The target is small ribosomal subunit protein uS11.

Target sequence: MARKTNTRKKRVKKNIEAGIAHIRSTFNNTIVTLTDTHGNALSWSSAGALGFRGSRKSTPFAAQMAAEAASKVAMEHGLKTLEVTVKGPGAGREAAIRALQAAGLEVTAIRDVTPVPHNGCRPPKRRRV

Starting binder: SRAERRYRALQEAWQLIEEAVNEGLSEDDEDELQRHVHSMAGAAETDEDIDSIPRRAGRLVREYQARAAQ

Predicted structure:
């Protein structure tokens, strides 16, 4: 007879106050995944998961909604501050970041890991005054 | 670190799904594959679990593509 302490957790609330937001913004979708500092997923959403389809899925609004949905779930785990890692060329990355902040999460850093041009000083640059 | 390992595994899995979408995978199948990948990431407790995510995702992608081709 195997005796084992059976710890049944009816809900999983991790008291995790600092985490990482991973935003993947492609031409077709925006995916927002919120993790703790160890990379364990707390919540996620995407434009597709919210029911956006076709051209609406690639909009800044769909990205905003995805970030809002993910942030609500993560805040139930106690999340308060985020470092944001963003990758991809999609139009929704800025909207997703703003939505995280508007939900009440403090963005402490933003890291853009999108591949950058190398060699030859070819960044698209517009000087505005 | 385990956070970097999990992130890299997720990025690789997401790339496989994106490639399938570019090849014609339906938006509903994309959503299901995304749910599978995030479920794998949420259940991963060891480095081996994390490292297996891209391989398992690729297998699922191929299964969904085969199903769509029927």
């Amino acid at each position: 007879m195997a005796r084992k302490t059976n710890t049944r957790k009816k809900r999983v609330k991790k008291n995790i106050e600092a985490g990482i937001a991973h935003i993947r913004s492609t031409f077709n979708n925006t995916i927002v995944t919120l993790t703790d500092t160890h990379g364990n997923a707390l919540s996620w959403s995407s434009a597709g998961a919210l029911g956006f389809r076709g051209s609406r899925k690639s909009t800044p609004f769909a990205a905003q909604m995805a970030a809002e949905a993910a942030s609500k779930v993560a805040m139930e785990h106690g999340l308060k501050t985020l470092e944001v890692t963003v990758k991809g060329p999609g139009a929704g990355r800025e909207a997703a970041i703003r939505a995280l902040q508007a939900a009440g999460l403090e963005v402490t850093a933003i890291r853009d890991v999108t591949p950058v041009p190398h060699n030859g000083c070819r960044p698209p640059k517009r000087r505005r005054v | 670190s385990r956070a970097e390992r999990r992130y890299r595994a997720l990025q690789e899995a997401w790339q496989l799904i994106e490639e399938a979408v570019n090849e014609g995978l339906s938006e509903d199948d994309e959503d299901e594959l995304q749910r599978h990948v995030h479920s794998m990431a949420g259940a991963a407790e060891t480095d081996e679990d994390i490292d297996s995510i891209p391989r398992r995702a690729g297998r699922l992608v191929r299964e969904y593509q085969a199903r769509a081709a029927q």

Every structure and binding outcome here is a prediction from a modeled interface, not a measurement.

## Design 1: position 30

With the starting binder as the parent, what does Glu30→Trp in helix 2 do?

It is predicted to weaken binding. Glu30 hydrogen-bonds to the target's Asn29 and forms a salt bridge with its Lys57. The variant cannot be placed reliably, but a bulky, uncharged ring probably suits this polar site poorly. The parent stays.

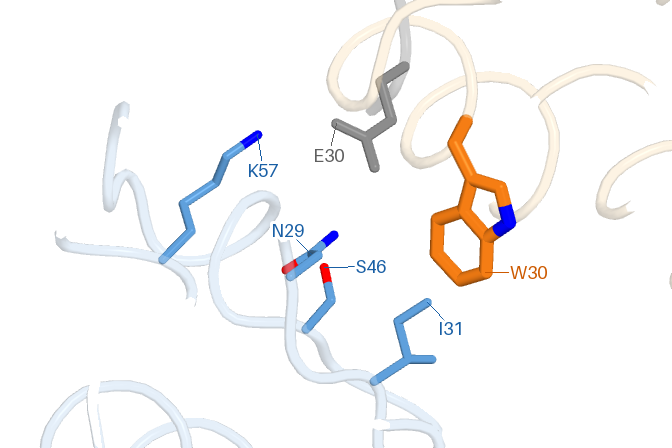
Glu30→Trp near target Asn29 and Lys57, with the old side chain gray, the new one orange and target residues blue. Only one of the repeated predictions is pictured each time, with dashes for its possible hydrogen bonds; the description keeps to bonds found in a majority of the models.

## Design 2: positions 18 and 27

How do Glu18→Gly in helix 1 and Glu27→Gln in helix 2 fare together?

The pair is predicted to be deleterious and is dropped. In the parent, Glu18 forms a salt bridge with target Arg24, and Glu27 with target Arg53. The new binding geometry is uncertain. Losing these charge pairs is a plausible cause, though neither change can be blamed alone.

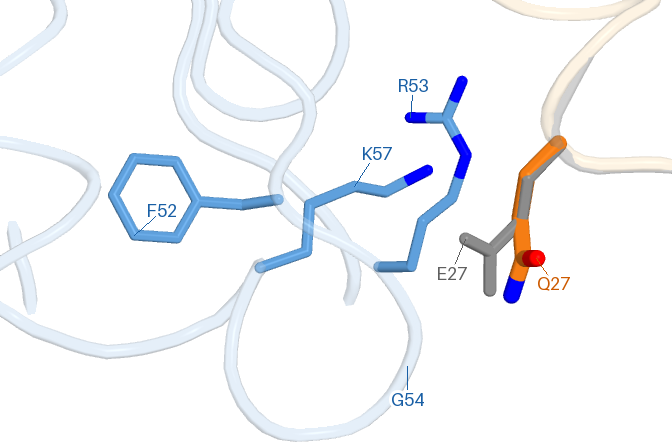
Glu27→Gln, with the variant laid onto the parent's pose, near target Arg53, Gly54 and Lys57.

## Design 3: position 2

Does Arg2→Lys, at the start of helix 1, matter?

The change is predicted to be neutral, and the parent stays. Both side chains are positive and only graze target His38, so there seems little to gain or lose.

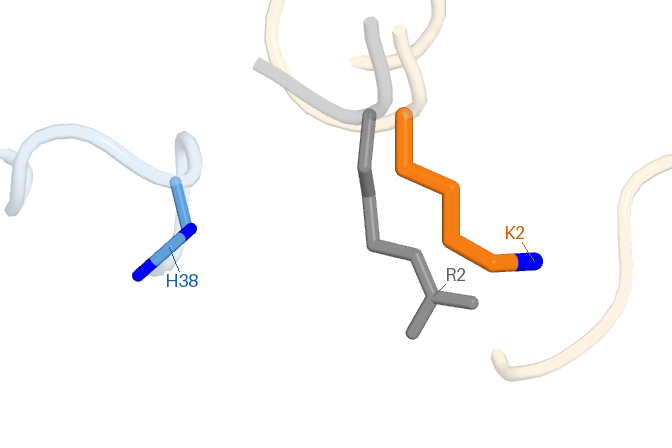
Arg2→Lys beside target His38.

## Design 4: positions 11 and 31

What follows from combining Gln11→Met in helix 1 with Asp31→Gly in helix 2?

This design is predicted to bind more weakly and is set aside. Gln11 hydrogen-bonds to target Arg24, and Asp31 forms a salt bridge with target Arg53. No dependable model of the new complex emerges. Either polar contact may be missed, and glycine can also destabilize a helix.

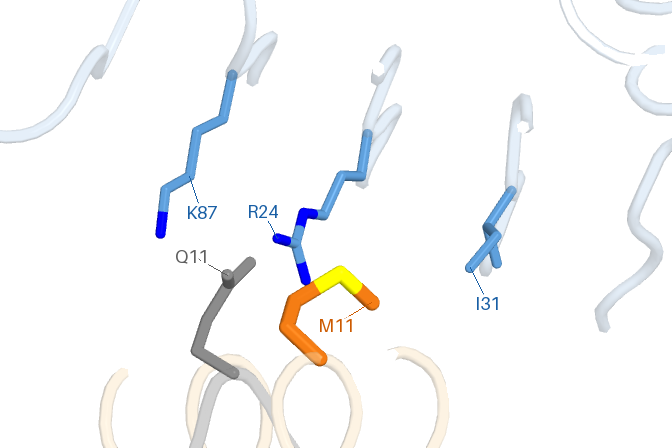
Gln11→Met near target Arg24, Ile31 and Lys87.

## Design 5: positions 18 and 38

What if each helix gets a shorter side chain, through Glu18→Asp and His38→Ser?

Weaker binding is predicted, so neither is kept. Glu18 pairs with target Arg24 and rests against Thr26, while binder His38 hydrogen-bonds to target Thr33 and lies against Trp44. Shorter side chains may fail to reach these partners, but the variant's placement is unclear and the two effects cannot be separated.

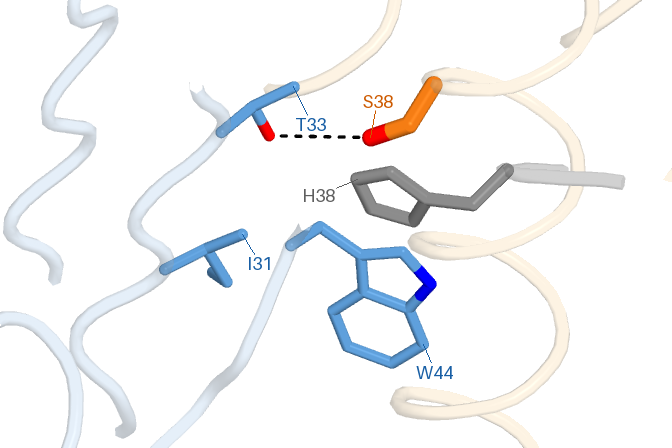
His38→Ser near target Ile31, Thr33 and Trp44.

## Design 6: position 27

How does the binder respond to Glu27→Asp?

The change is predicted to be harmless, with no gain to carry forward. Glu27 pairs with target Arg53 and hydrogen-bonds to the backbone of Gly54. Keeping the negative charge may be enough, although the aspartate's contacts cannot be modeled with confidence.

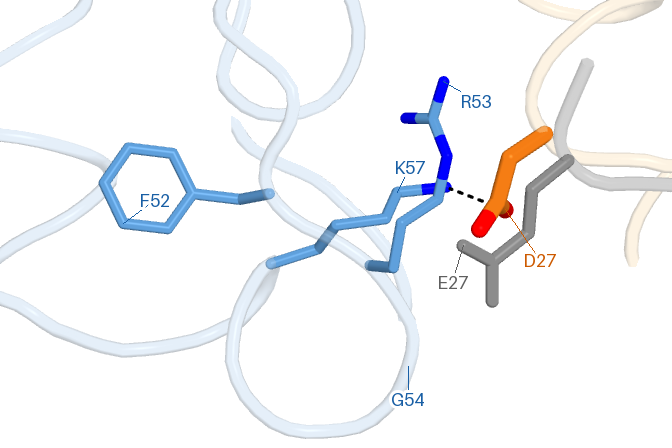
Glu27→Asp near target Arg53, Gly54 and Lys57.

## Design 7: position 15

What is the effect of Gln15→Asp in helix 1?

It is predicted to strengthen binding, and this design becomes the parent. Gln15 offers a hydrogen bond to target Arg24, whereas Asp15 forms salt bridges with both Arg24 and Lys87. A negative charge appears to suit these basic residues on the target's strands. Binder Tyr7 also gains contact with target Val113.

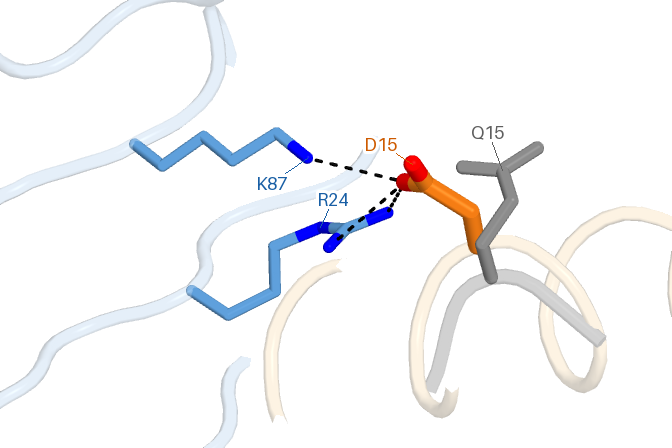
Gln15→Asp with target Arg24 and Lys87.

## Design 8: position 11

With Asp15 in place, what does Gln11→Trp do one helical turn away?

The predicted effect is neutral, so Gln11 stays. Glutamine lies against target Lys87, while tryptophan meets Thr85 and Val113 instead. Binder Tyr7 trades target Val113 for Ile20, and binder Arg6 loses its hydrogen bond to target Asn40. The gains and losses may roughly cancel.

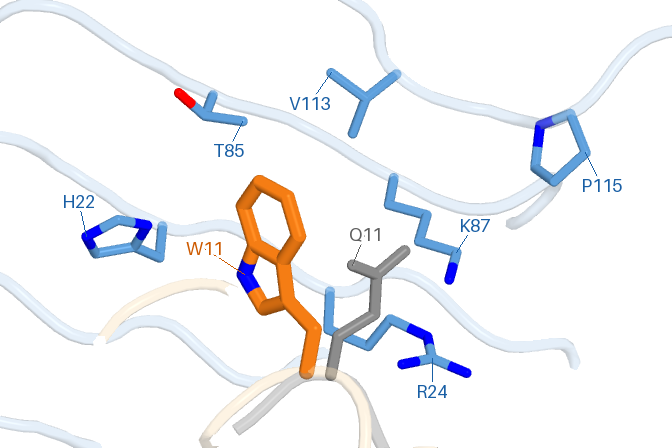
Gln11→Trp among target residues including Thr85, Lys87 and Val113.

## Design 9: position 11

And what about Gln11→Asp?

This design is predicted to bind more tightly and is the new parent. Asp11 keeps glutamine's contact with target Lys87 and adds salt bridges to it and to Arg24, though binder Tyr7 loses touch with target Val113. Set beside the tryptophan result, this suggests that charge is worth more than bulk here.

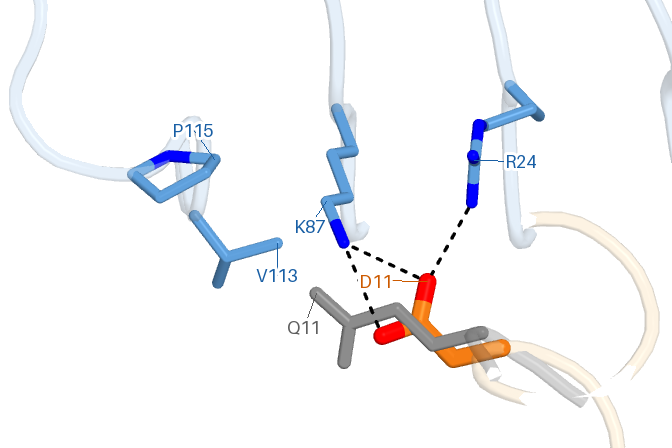
Gln11→Asp near target Arg24, Lys87 and Val113.

## Design 10: position 15

Now that position 11 is acidic, what happens with Asp15→Ile?

The change is predicted to be harmful, and Asp15 is retained. Its salt bridges to target Arg24 and Lys87 give way to glancing contact from a nonpolar side chain. Asp11 apparently does not make the neighboring acid redundant.

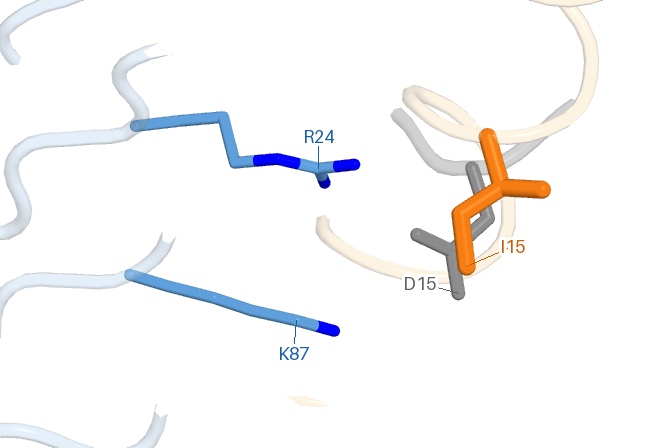
Asp15→Ile with target Arg24 and Lys87.

## Design 11: position 27

How does an aromatic ring, introduced by Glu27→Tyr, fare in helix 2?

It is predicted to be strongly deleterious and is not kept. Tyrosine still touches target Arg53 and hydrogen-bonds to the Gly54 backbone, but lacks the salt bridge that Glu27 makes with target Lys57 in this parent. That lost charge pair is a likely cause. Elsewhere, binder Gln34 gains a hydrogen bond to target Ser46, while binder Arg6, Val21 and Asp31 lose contacts with target Asn40, Asn28 and Gly48, respectively.

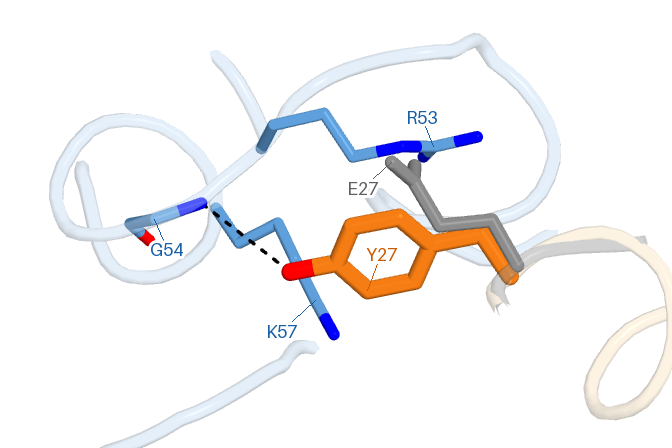
Glu27→Tyr, with the parent laid onto the new pose, near target Arg53, Gly54 and Lys57.

## Design 12: positions 27 and 34

What if Glu27→Tyr comes with Gln34→Val, farther along the same helix?

Binding is predicted to be much weaker than the parent's, and both changes are dropped. Val34 touches target Ile31 and Trp44, as Gln34 does. Tyr27 lies against target Asn28, Gly54 and Lys57 without glutamate's hydrogen bond or salt bridge, and binder Asp31 loses its bridge to target Arg53. Tyrosine alone is already costly, so valine's own effect is unclear.

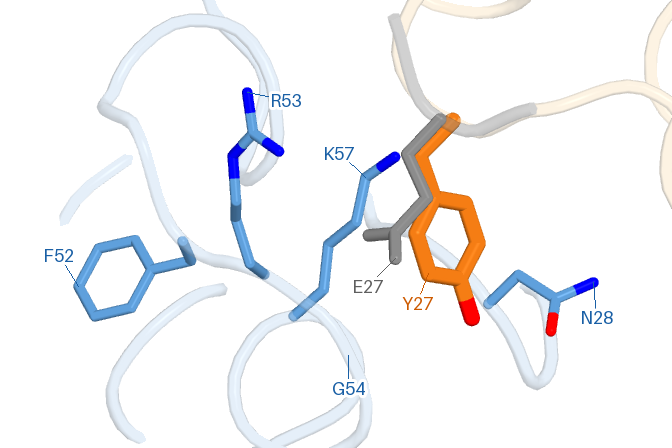
Glu27→Tyr near target Asn28, Arg53, Gly54 and Lys57.

## Design 13: positions 6 and 7

What do Arg6→Leu and Tyr7→Phe do together in helix 1?

The pair is predicted to be beneficial, making this design the parent. Arg6 touches target Gly39 and hydrogen-bonds to Asn40, whereas Leu6 only brushes Thr35 and Gly39. Tyr7 lies against target His22 and Thr85, while Phe7 settles against Ile20, His22 and Thr35. Among other shifts, binder Asp11 gains a hydrogen bond to target His22, and binder Asn22 loses one to target Asn28. A better-seated ring or less positive charge near a basic target could be responsible, but neither change is tested alone.

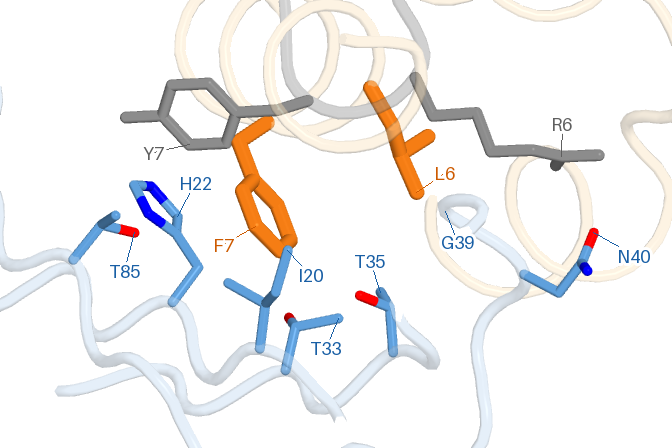
Arg6→Leu and Tyr7→Phe near target Ile20, His22, Thr35, Gly39 and Asn40.

## Design 14: position 27

What does Glu27→Asp do in this new parent?

It is again predicted to be neutral, and Glu27 stays. Either acid touches target Arg53, hydrogen-bonds to the Gly54 backbone and pairs with Lys57, so the shorter side chain appears to reach well enough.

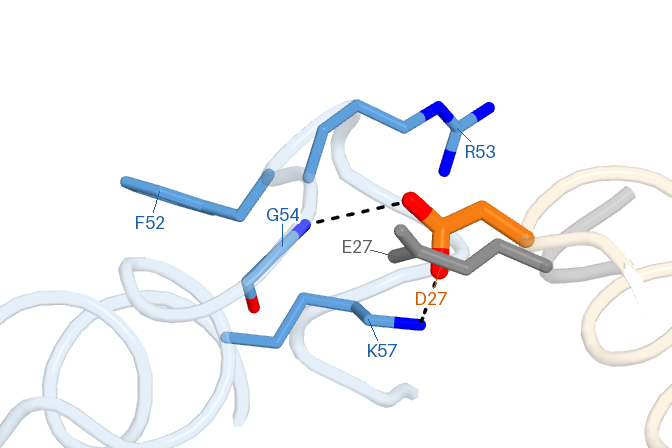
Glu27→Asp beside target Phe52, Arg53, Gly54 and Lys57.

## Design 15: position 27

How does the same parent take Glu27→Tyr?

The change is predicted to weaken binding and is discarded. Tyrosine merely rests on target Gly54, giving up the backbone hydrogen bond, the Arg53 contact and the Lys57 salt bridge. Binder His38 also loses its hydrogen bond to target Thr33. Again, position 27 seems to need an acid.

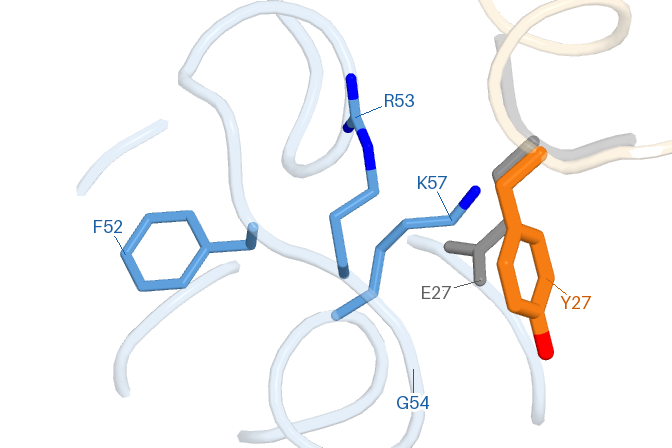
Glu27→Tyr beside target Phe52, Arg53, Gly54 and Lys57.

## Design 16: position 38

What comes of His38→Gln in helix 2?

It is predicted to be helpful and is kept. Both residues hydrogen-bond to target Thr33 and lie against Trp44, so the contacts do not explain the gain.

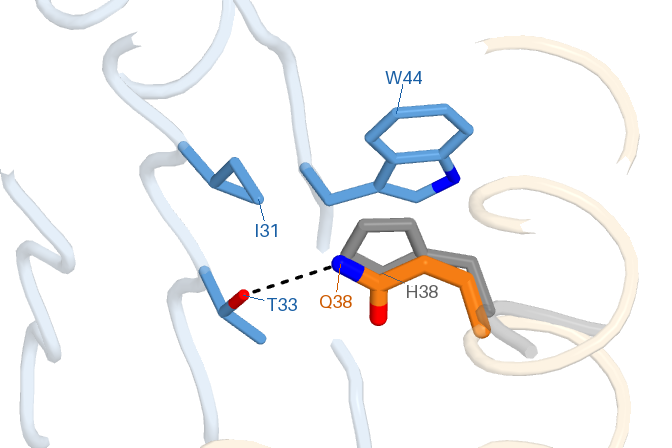
His38→Gln near target Ile31, Thr33 and Trp44.

## What the predictions favor

Design 16 is the best overall and is predicted to bind far more tightly than the start. It carries Arg6→Leu, Tyr7→Phe, Gln11→Asp, Gln15→Asp and His38→Gln.

Its sequence: SRAERLFRALDEAWDLIEEAVNEGLSEDDEDELQRHVQSMAGAAETDEDIDSIPRRAGRLVREYQARAAQ

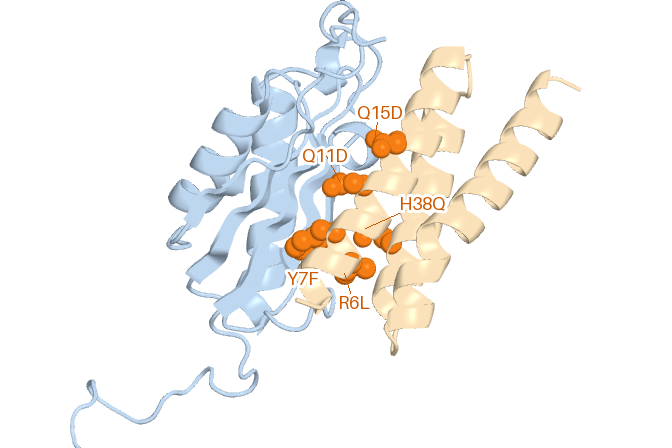
The whole final complex, with the target pale blue, the binder pale orange and side chains that differ from the start as orange spheres.

The predictions favor acids facing two basic patches on the target. In helix 1, Asp11, Asp15 and Glu18 converge on target Arg24, with Lys87 alongside. In helix 2, Glu27 and Glu30 pair with target Lys57, and binder Asp28 and Asp31 pair with target Arg53. Either acid serves at position 27.

Around these charges, the best model has aromatic rings on the target's strands: binder Phe7 on Ile20, His22 and Thr35, and binder Trp14, which is never varied, on Arg24 and Ile31. Phe7 is supported only together with Leu6. Uncharged polar side chains cover the neighboring surface, with binder Gln34 hydrogen-bonding to target Ser46, and glutamine preferred to histidine at position 38, against target Thr33 and Trp44.

Extra bulk at position 11 brings no predicted gain. Above all, the predictions argue against trading interface acids for aromatic or nonpolar side chains, such as isoleucine at binder position 15, tryptophan at 30 and especially tyrosine at 27.